How can a small helical protein grip a surface where greasy side chains lie among charged ones? Covering nonpolar groups releases water and favors binding, but covering a charge without offering it a partner is costly. That is the problem posed by this site on a DUF2283 domain-containing protein from Actinomycetota.

The target: MSLRAGPYTFNHVTYDGPSDVLYAAIASPGAAAERRPTPEAHVLRFDSRGRFAGIILVSPREQLEREGGVFISLPDGSRARVQGFDRLLGDTNEY

The starting minibinder: SIREEAQRVRDSFRENVREVFQLAEEGKISKEEAIQKLKGLLKSFESVMLILIGDPKLIAFIKN

Predicted structure:
Amino acid sequence: MSLRAGPYTFNHVTYDGPSDVLYAAIASPGAAAERRPTPEAHVLRFDSRGRFAGIILVSPREQLEREGGVFISLPDGSRARVQGFDRLLGDTNEY
Amino acid sequence: SIREEAQRVRDSFRENVREVFQLAEEGKISKEEAIQKLKGLLKSFESVMLILIGDPKLIAFIKN
């Protein structure tokens, strides 16, 4: 299961439904040396070499339901729609 | 409940982060001041969410 945003694909995704917080990594859920919040109140994660390594989406289900999409500002400042989250919700939906 | 507390902490984090970016955009705080505020908010969010979530996969991911 993966998510996409701009040129990035996040192959390692973990979603905690009760808290509505999603963690996604490009290569592996590994050590993050640095984190940066975005204007959308999400988090960018960077590895020890300063390379973009993943994201944390804060309240993505709530954002999708209220705003029609989940958006995040990427490291270069461009704003991207997160793709694949609605499919993930369909696979992991709790009754 | 623990679920309600997690949601409140998450919502507070979102609201506070959006405010800091807006103040910086409006020139009401410096970029350096905004960075320090955001670091504090992120640290508080991670600390509390580790306690509230309890999911081993997420805890391992957050602590890295």
């Amino acid at each position: 299961m993966s998510l996409r945003a701009g040129p990035y694909t996040f192959n390692h995704v973990t979603y905690d439904g009760p808290s509505d917080v999603l963690y996604a990594a490009i290569a592996s859920p590994g050590a993050a040396a640095e984190r940066r919040p975005t204007p959308e109140a999400h988090v960018l994660r960077f590895d020890s070499r300063g390379r973009f390594a993943g994201i944390i989406l804060v309240s993505p289900r709530e954002q999708l339901e209220r705003e029609g999409g989940v958006f995040i500002s990427l490291p270069d400042g461009s704003r991207a729609r997160v793709q694949g989250f609605d499919r993930l919700l369909g696979d992991t939906n709790e009754y | 409940s623990i679920r309600e507390e997690a949601q409140r902490v998450r919502d507070s984090f979102r609201e506070n982060v959006r405010e800091v970016f807006q103040l910086a955009e409006e020139g009401k705080i410096s970029k350096e001041e905004a960075i320090q505020k955001l670091k504090g908010l992120l640290k508080s969010f991670e600390s509390v969410m580790l306690i509230l979530i309890g999911d081993p996969k997420l805890i391992a991911f957050i602590k890295n």

Every structure and effect here comes from a computer model's assessment of the interface, with nothing measured. Each mutant is made from, and compared with, the best design so far, called the incumbent. Residues belong to the binder unless marked as the target's.

## Mutant 1: R14→W

Does R14→W improve, impair or maintain binding?

Prediction: It likely impairs it severely. From helix 1, R14 hydrogen-bonds to the backbone of target E40 and V58 and rests against target A41 and V58. With tryptophan, the model cannot place the binder reliably. A rigid indole probably cannot reproduce arginine's reach and spread of hydrogen bond donors. We keep the starting design.

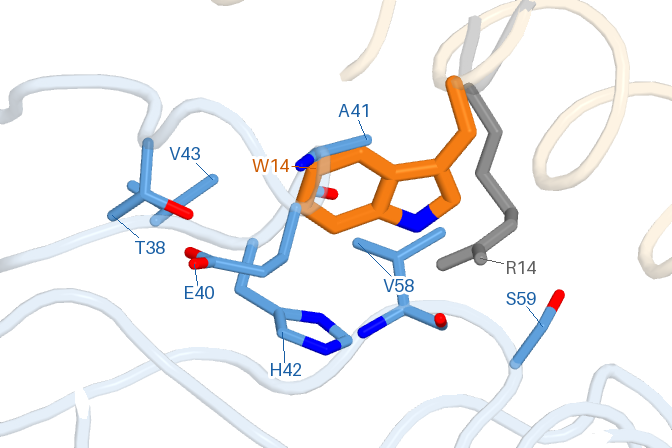
R14→W, laid onto the earlier pose near target E40, A41 and V58, with the old side chain gray, the new one orange and target residues blue. Each close-up shows one of several predicted models, with close polar atoms joined by dashes; some don't hold up in repeat predictions, and the text doesn't count them.

## Mutant 2: D55→N + I62→L

Frankly, is D55→N + I62→L bad news for binding?

Prediction: No, binding is expected to rise. In the loop, D55 sits near another negative charge, target D16, whereas neutral N55 settles against it. In helix 3, I62 contacts target Y23 and makes a backbone hydrogen bond to target R35, while L62 only grazes target R35 and I56. Relief of repulsion is a plausible cause, though neither mutation is tested alone. This becomes the incumbent.

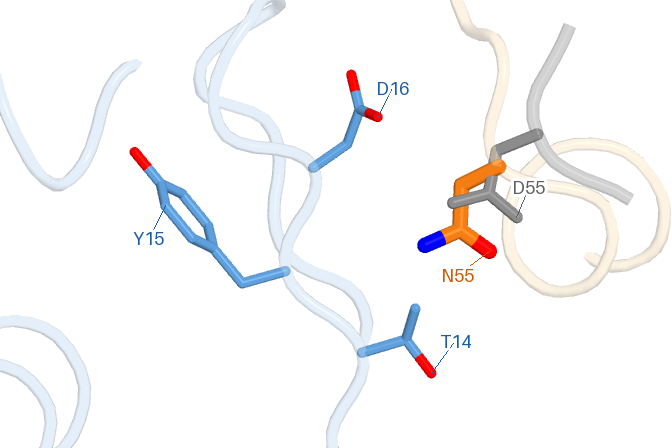
D55→N beside target T14, Y15 and D16.

## Mutant 3: R3→K + I53→L

May I ask whether R3→K + I53→L hurts binding?

Prediction: Yes, modelled binding weakens. R3, in helix 1, lies near positively charged target R61, while K3 rests on target P18. Loop residue 53 meets target D16 as either isomer. R14 gains a salt bridge to target E62, but N55 loses contact with target D16. That loss may matter, though the contacts give no clear verdict. The incumbent stays.

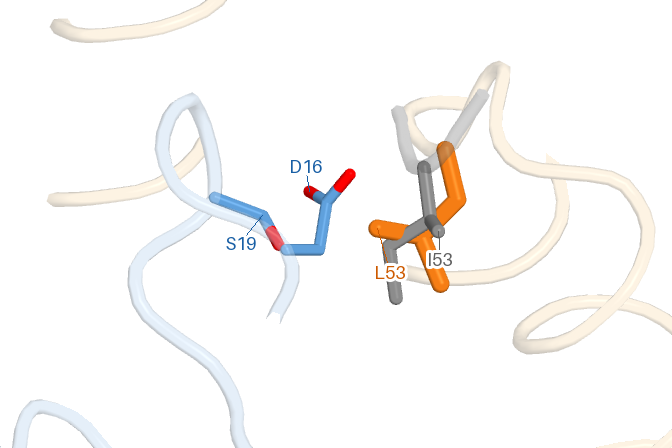
I53→L near target D16 and S19.

## Mutant 4: R3→K + L58→Q

What would you expect R3→K + L58→Q to do to binding?

Prediction: It likely impairs it. L58, in helix 3, covers target V21 and Y23; Q58 keeps target Y23 but trades the valine for target D16. K3 merely brushes the target, while F13 leaves target A41 and N55 leaves target D16. An amide may suit this greasy patch poorly, but R3→K appears in both this setback and the previous one, so the cause is unresolved. We keep neither mutation.

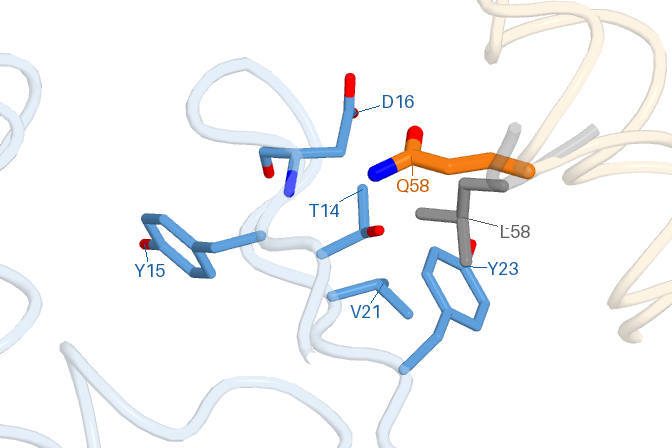
L58→Q among target D16, V21 and Y23.

## Mutant 5: I53→A + F61→A

Plainly put, does binding suffer with I53→A + F61→A?

Prediction: No, computed binding is about the same. A53 retains little of isoleucine's contact with target D16. In helix 3, A61 gives up the ring's packing against target R45 and I56, yet keeps contact with target Y23 and a backbone hydrogen bond to target R45. K57 also reaches target T14. Both large side chains seem dispensable, but without a gain the incumbent stays.

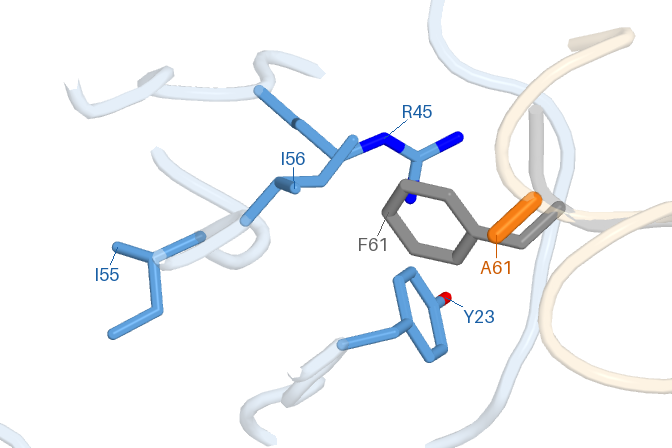
F61→A near target Y23, R45 and I56.

## Mutant 6: D11→W + L58→E

Would you say D11→W + L58→E is bad for binding?

Prediction: Yes, predicted binding falls sharply. In helix 1, W11 replaces a like-charge encounter with target E62 by a hydrogen bond, which looks helpful. E58, however, abandons target V21 and brings a negative charge near target D16. R10 and F13 also lose some packing. Repulsion at 58 is a reasonable suspect, although the tryptophan cannot be cleared. Both are discarded.

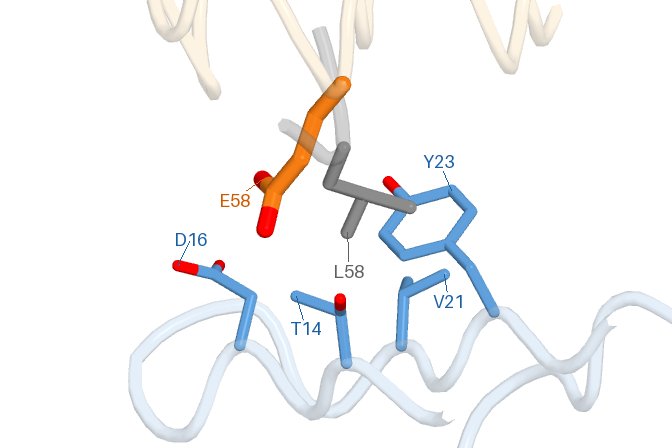
L58→E among target T14, D16, V21 and Y23.

## Mutant 7: L41→I

Will L41→I strengthen, weaken or preserve binding?

Prediction: It likely strengthens it. Neither side chain at this helix 2 position makes lasting contact with the target. Elsewhere, V17 gains contact with target P37, and R3 no longer sits near target R61. The effect is presumably indirect, perhaps through how the binder's helices fit together. This is the new incumbent.

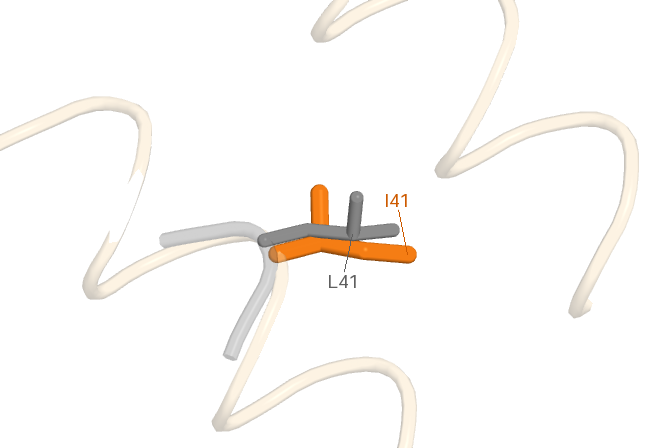
L41→I, with no target residue close enough to be drawn.

## Mutant 8: R18→Q + G54→T

Honestly, is R18→Q + G54→T trouble for binding?

Prediction: No, binding is predicted to improve. Residue 18, in helix 1, only skims target P39 before and after. In the loop, T54 lightly touches target D16, where glycine made no regular contact. M49 gains packing on target S19 as E46 loses packing on target R35. Threonine might stiffen the loop, but these small shifts do not explain the gain. Both mutations join the incumbent.

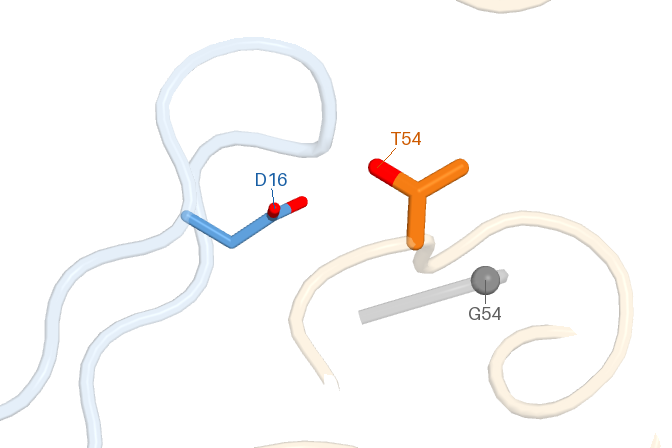
G54→T beside target D16.

## Mutant 9: F21→I + F61→Y

Let me ask whether F21→I + F61→Y harms binding.

Prediction: Yes, the expected loss is large. F21, in helix 1, lies across target P37, T38 and P39, while I21 scarcely reaches target P39. Y61 loses phenylalanine's hold on target Y23, R45 and I56, and R10 loses its salt bridge to target E62. Since mutant 5 tolerates losing the ring at 61, suspicion falls on 21, though tyrosine could bring its own penalty. The incumbent stands.

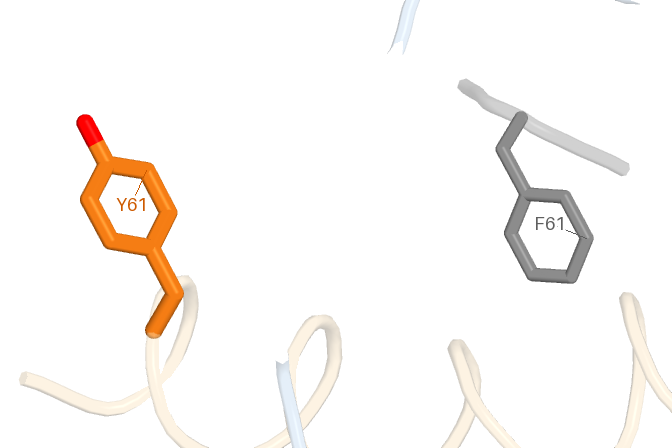
F61→Y, with the old binder laid onto the new pose and no target residue near enough to be drawn.

## Mutant 10: R10→E + F21→D

Estimate the effect of R10→E + F21→D on binding.

Prediction: It likely impairs it greatly. R10, in helix 1, hydrogen-bonds to target S59 and the backbone of target S19, lies against target D20 and V58, and pairs with target E62. The mutant has no dependable modelled pose. Glutamate would face acidic neighbors, and aspartate would replace a ring lying on prolines, so either could be responsible. Neither is kept.

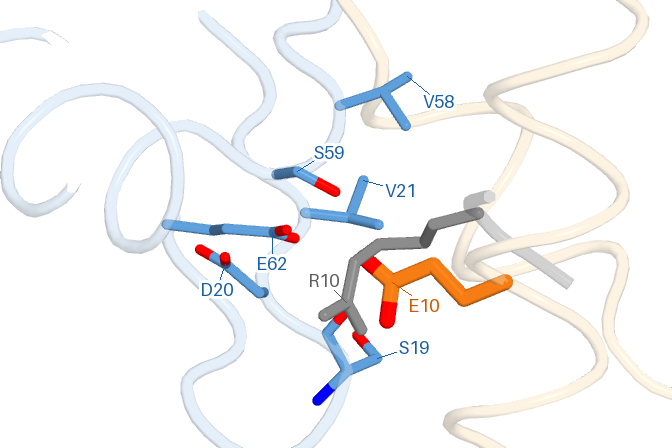
R10→E, laid onto the earlier pose among target S19, D20, V58, S59 and E62.

## Mutant 11: F21→Y + L42→A

Straight answer: is F21→Y + L42→A bad news?

Prediction: Yes, modelled binding suffers. Y21 stays on target T38 and P39 and hydrogen-bonds to the backbone of target P37. In helix 2, L42 contacts target R35, P37 and V43, but A42 reaches only the proline. Despite new contacts from F13 and K39, R10 loses its bridge to target E62. Lost nonpolar bulk at 42 may outweigh the new bond, though the mutations are not separated. We retain the incumbent.

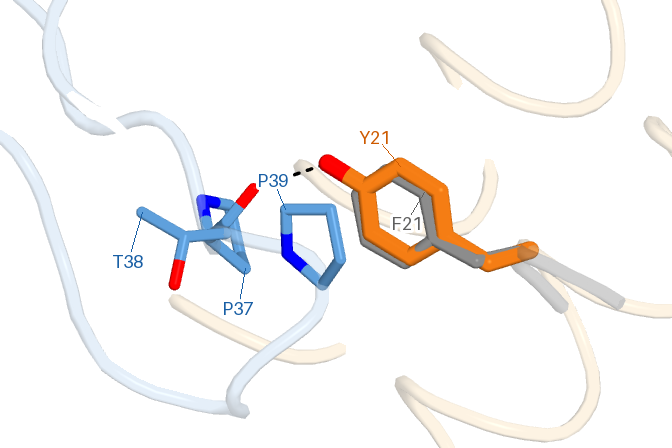
F21→Y against target P37, T38 and P39.

## Mutant 12: I53→A + F61→A

May I ask whether I53→A + F61→A hurts the present incumbent?

Prediction: No, binding is expected to improve. Again A53 hardly meets target D16, and A61 sheds packing on target R45 and I56 while staying on target Y23. This time its backbone hydrogen bond to target R45 is a gain, as is a backbone bond between N64 and target A32. Smaller side chains may let the backbone seat better. The same pair is neutral in mutant 5, so its value seems to depend on the mutations adopted since. This becomes the incumbent.

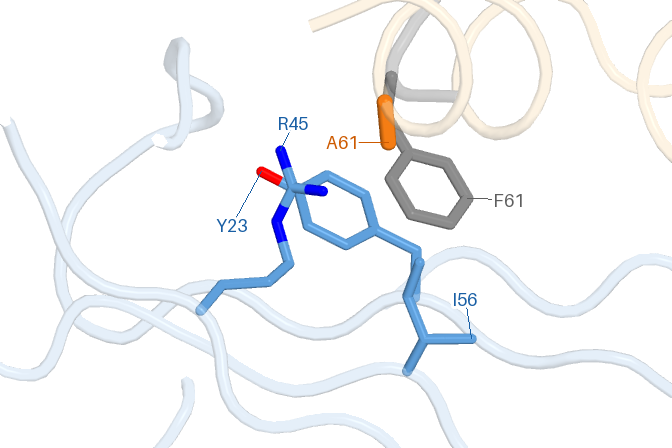
F61→A beside target Y23, R45 and I56.

## Mutant 13: L58→V

Does L58→V raise, lower or maintain binding?

Prediction: It likely maintains it. L58 now rests on target D16 and V21; valine keeps both and adds target T14. Unlike glutamine and glutamate, it preserves contact with target V21, suggesting that nonpolar character matters more here than exact size. The incumbent keeps leucine.

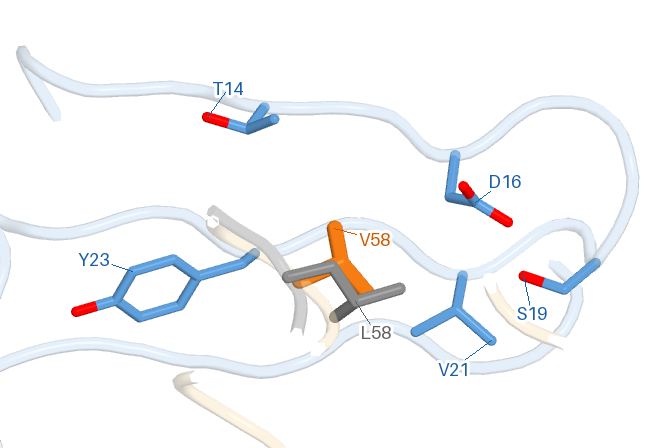
L58→V among target T14, D16, V21 and Y23.

## Mutant 14: Q7→K + R8→K

Candidly, does Q7→K + R8→K cost us binding?

Prediction: No, the computed effect is about neutral. In helix 1, Q7 just brushes target E62, whereas K7 forms a salt bridge with it but also approaches target R66. Attraction and repulsion may cancel. Residue 8 stays clear of the target either way. Neither mutation is adopted.

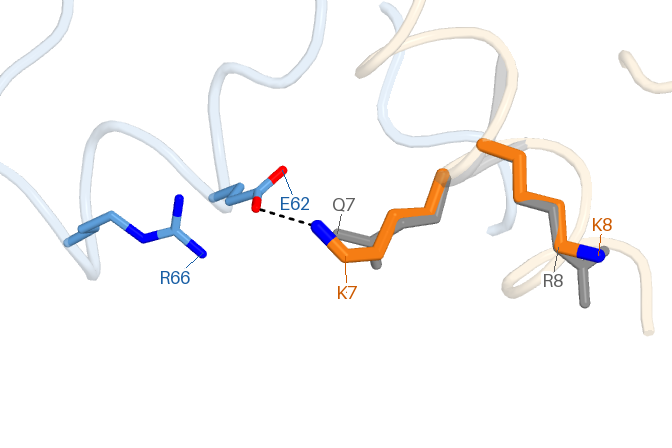
Q7→K + R8→K, with target E62 and R66.

## Mutant 15: M49→I

Would you tell me whether M49→I is bad for binding?

Prediction: It is likely neither good nor bad. Both side chains reach from helix 2 to target V21, so one nonpolar group apparently substitutes for the other. Nearby, N55 trades packing on target T14 for a hydrogen bond to the backbone of target Y15. The incumbent keeps methionine.

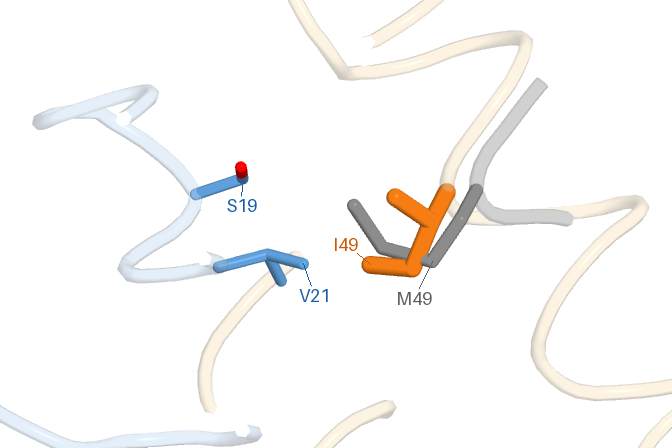
M49→I near target S19 and V21.

## Mutant 16: P56→G + L58→V

Should P56→G + L58→V improve, impair or maintain binding?

Prediction: It likely impairs it. Residue 56, in helix 3, has no persistent target contact as proline or glycine, and V58 makes the same contacts as in mutant 13. Because L58→V alone is neutral, the evidence points to P56→G. Flexible glycine may loosen a helix start that proline holds in shape. The incumbent stays.

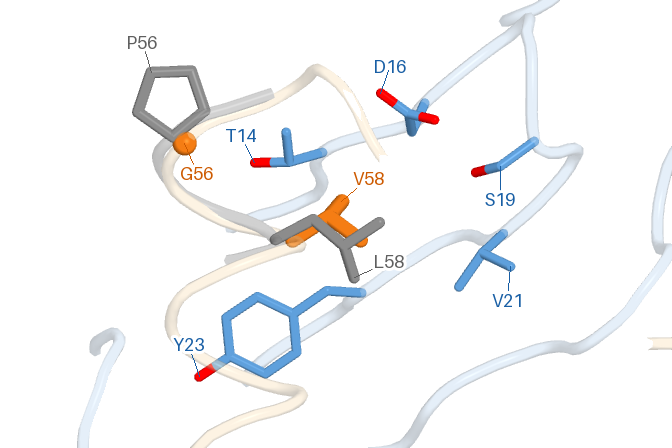
P56→G + L58→V, with target T14, D16, V21 and Y23.

## What the target asks of a binder

The best design is mutant 12, carrying R18→Q + L41→I + I53→A + G54→T + D55→N + F61→A + I62→L. Its interface is confidently modelled, and its predicted binding is far better than the starting design's.

Its sequence: SIREEAQRVRDSFRENVQEVFQLAEEGKISKEEAIQKLKGILKSFESVMLILATNPKLIAALKN

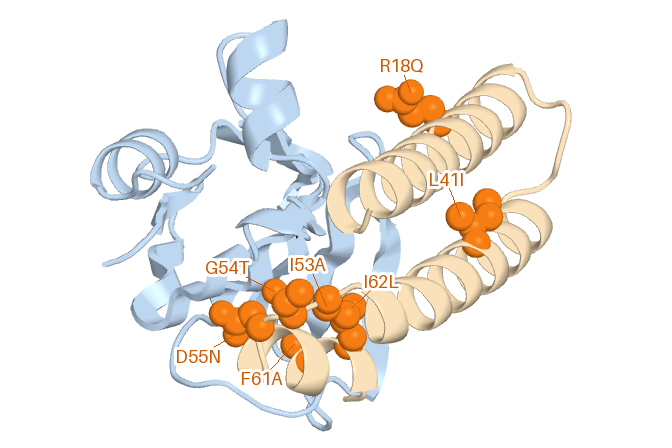
The final complex, with the target pale blue, the binder pale orange and side chains that differ from the start as orange spheres.

The predictions favor keeping the arginines of helix 1. R10 links target S19, S59 and E62, while R14 now rests on target A41 and pairs with target E67. Only R14 is tested alone.

They also favor nonpolar cover, with F21 on target P37 through P39, L42 on target P37 and V43, and a leucine, valine or similar side chain at 58 over target V21. That valine accepts methionine or isoleucine from position 49. F13, V17, L38 and F45 extend the nonpolar face and E46 pairs with target R35, though none of these is mutated.

Near target D16, the favored loop is neutral and polar, with T54 and N55 hydrogen-bonding to that residue. Alanine suffices at 53 and at 61, whose backbone bonds to target R45. Away from direct contact, the predictions prefer I41 and P56.

What should we avoid? The predictions argue against tryptophan at 14 and, less directly, against acids facing target D16 or E62, polar residues at 58, less bulk at 21 or 42, and glycine at 56.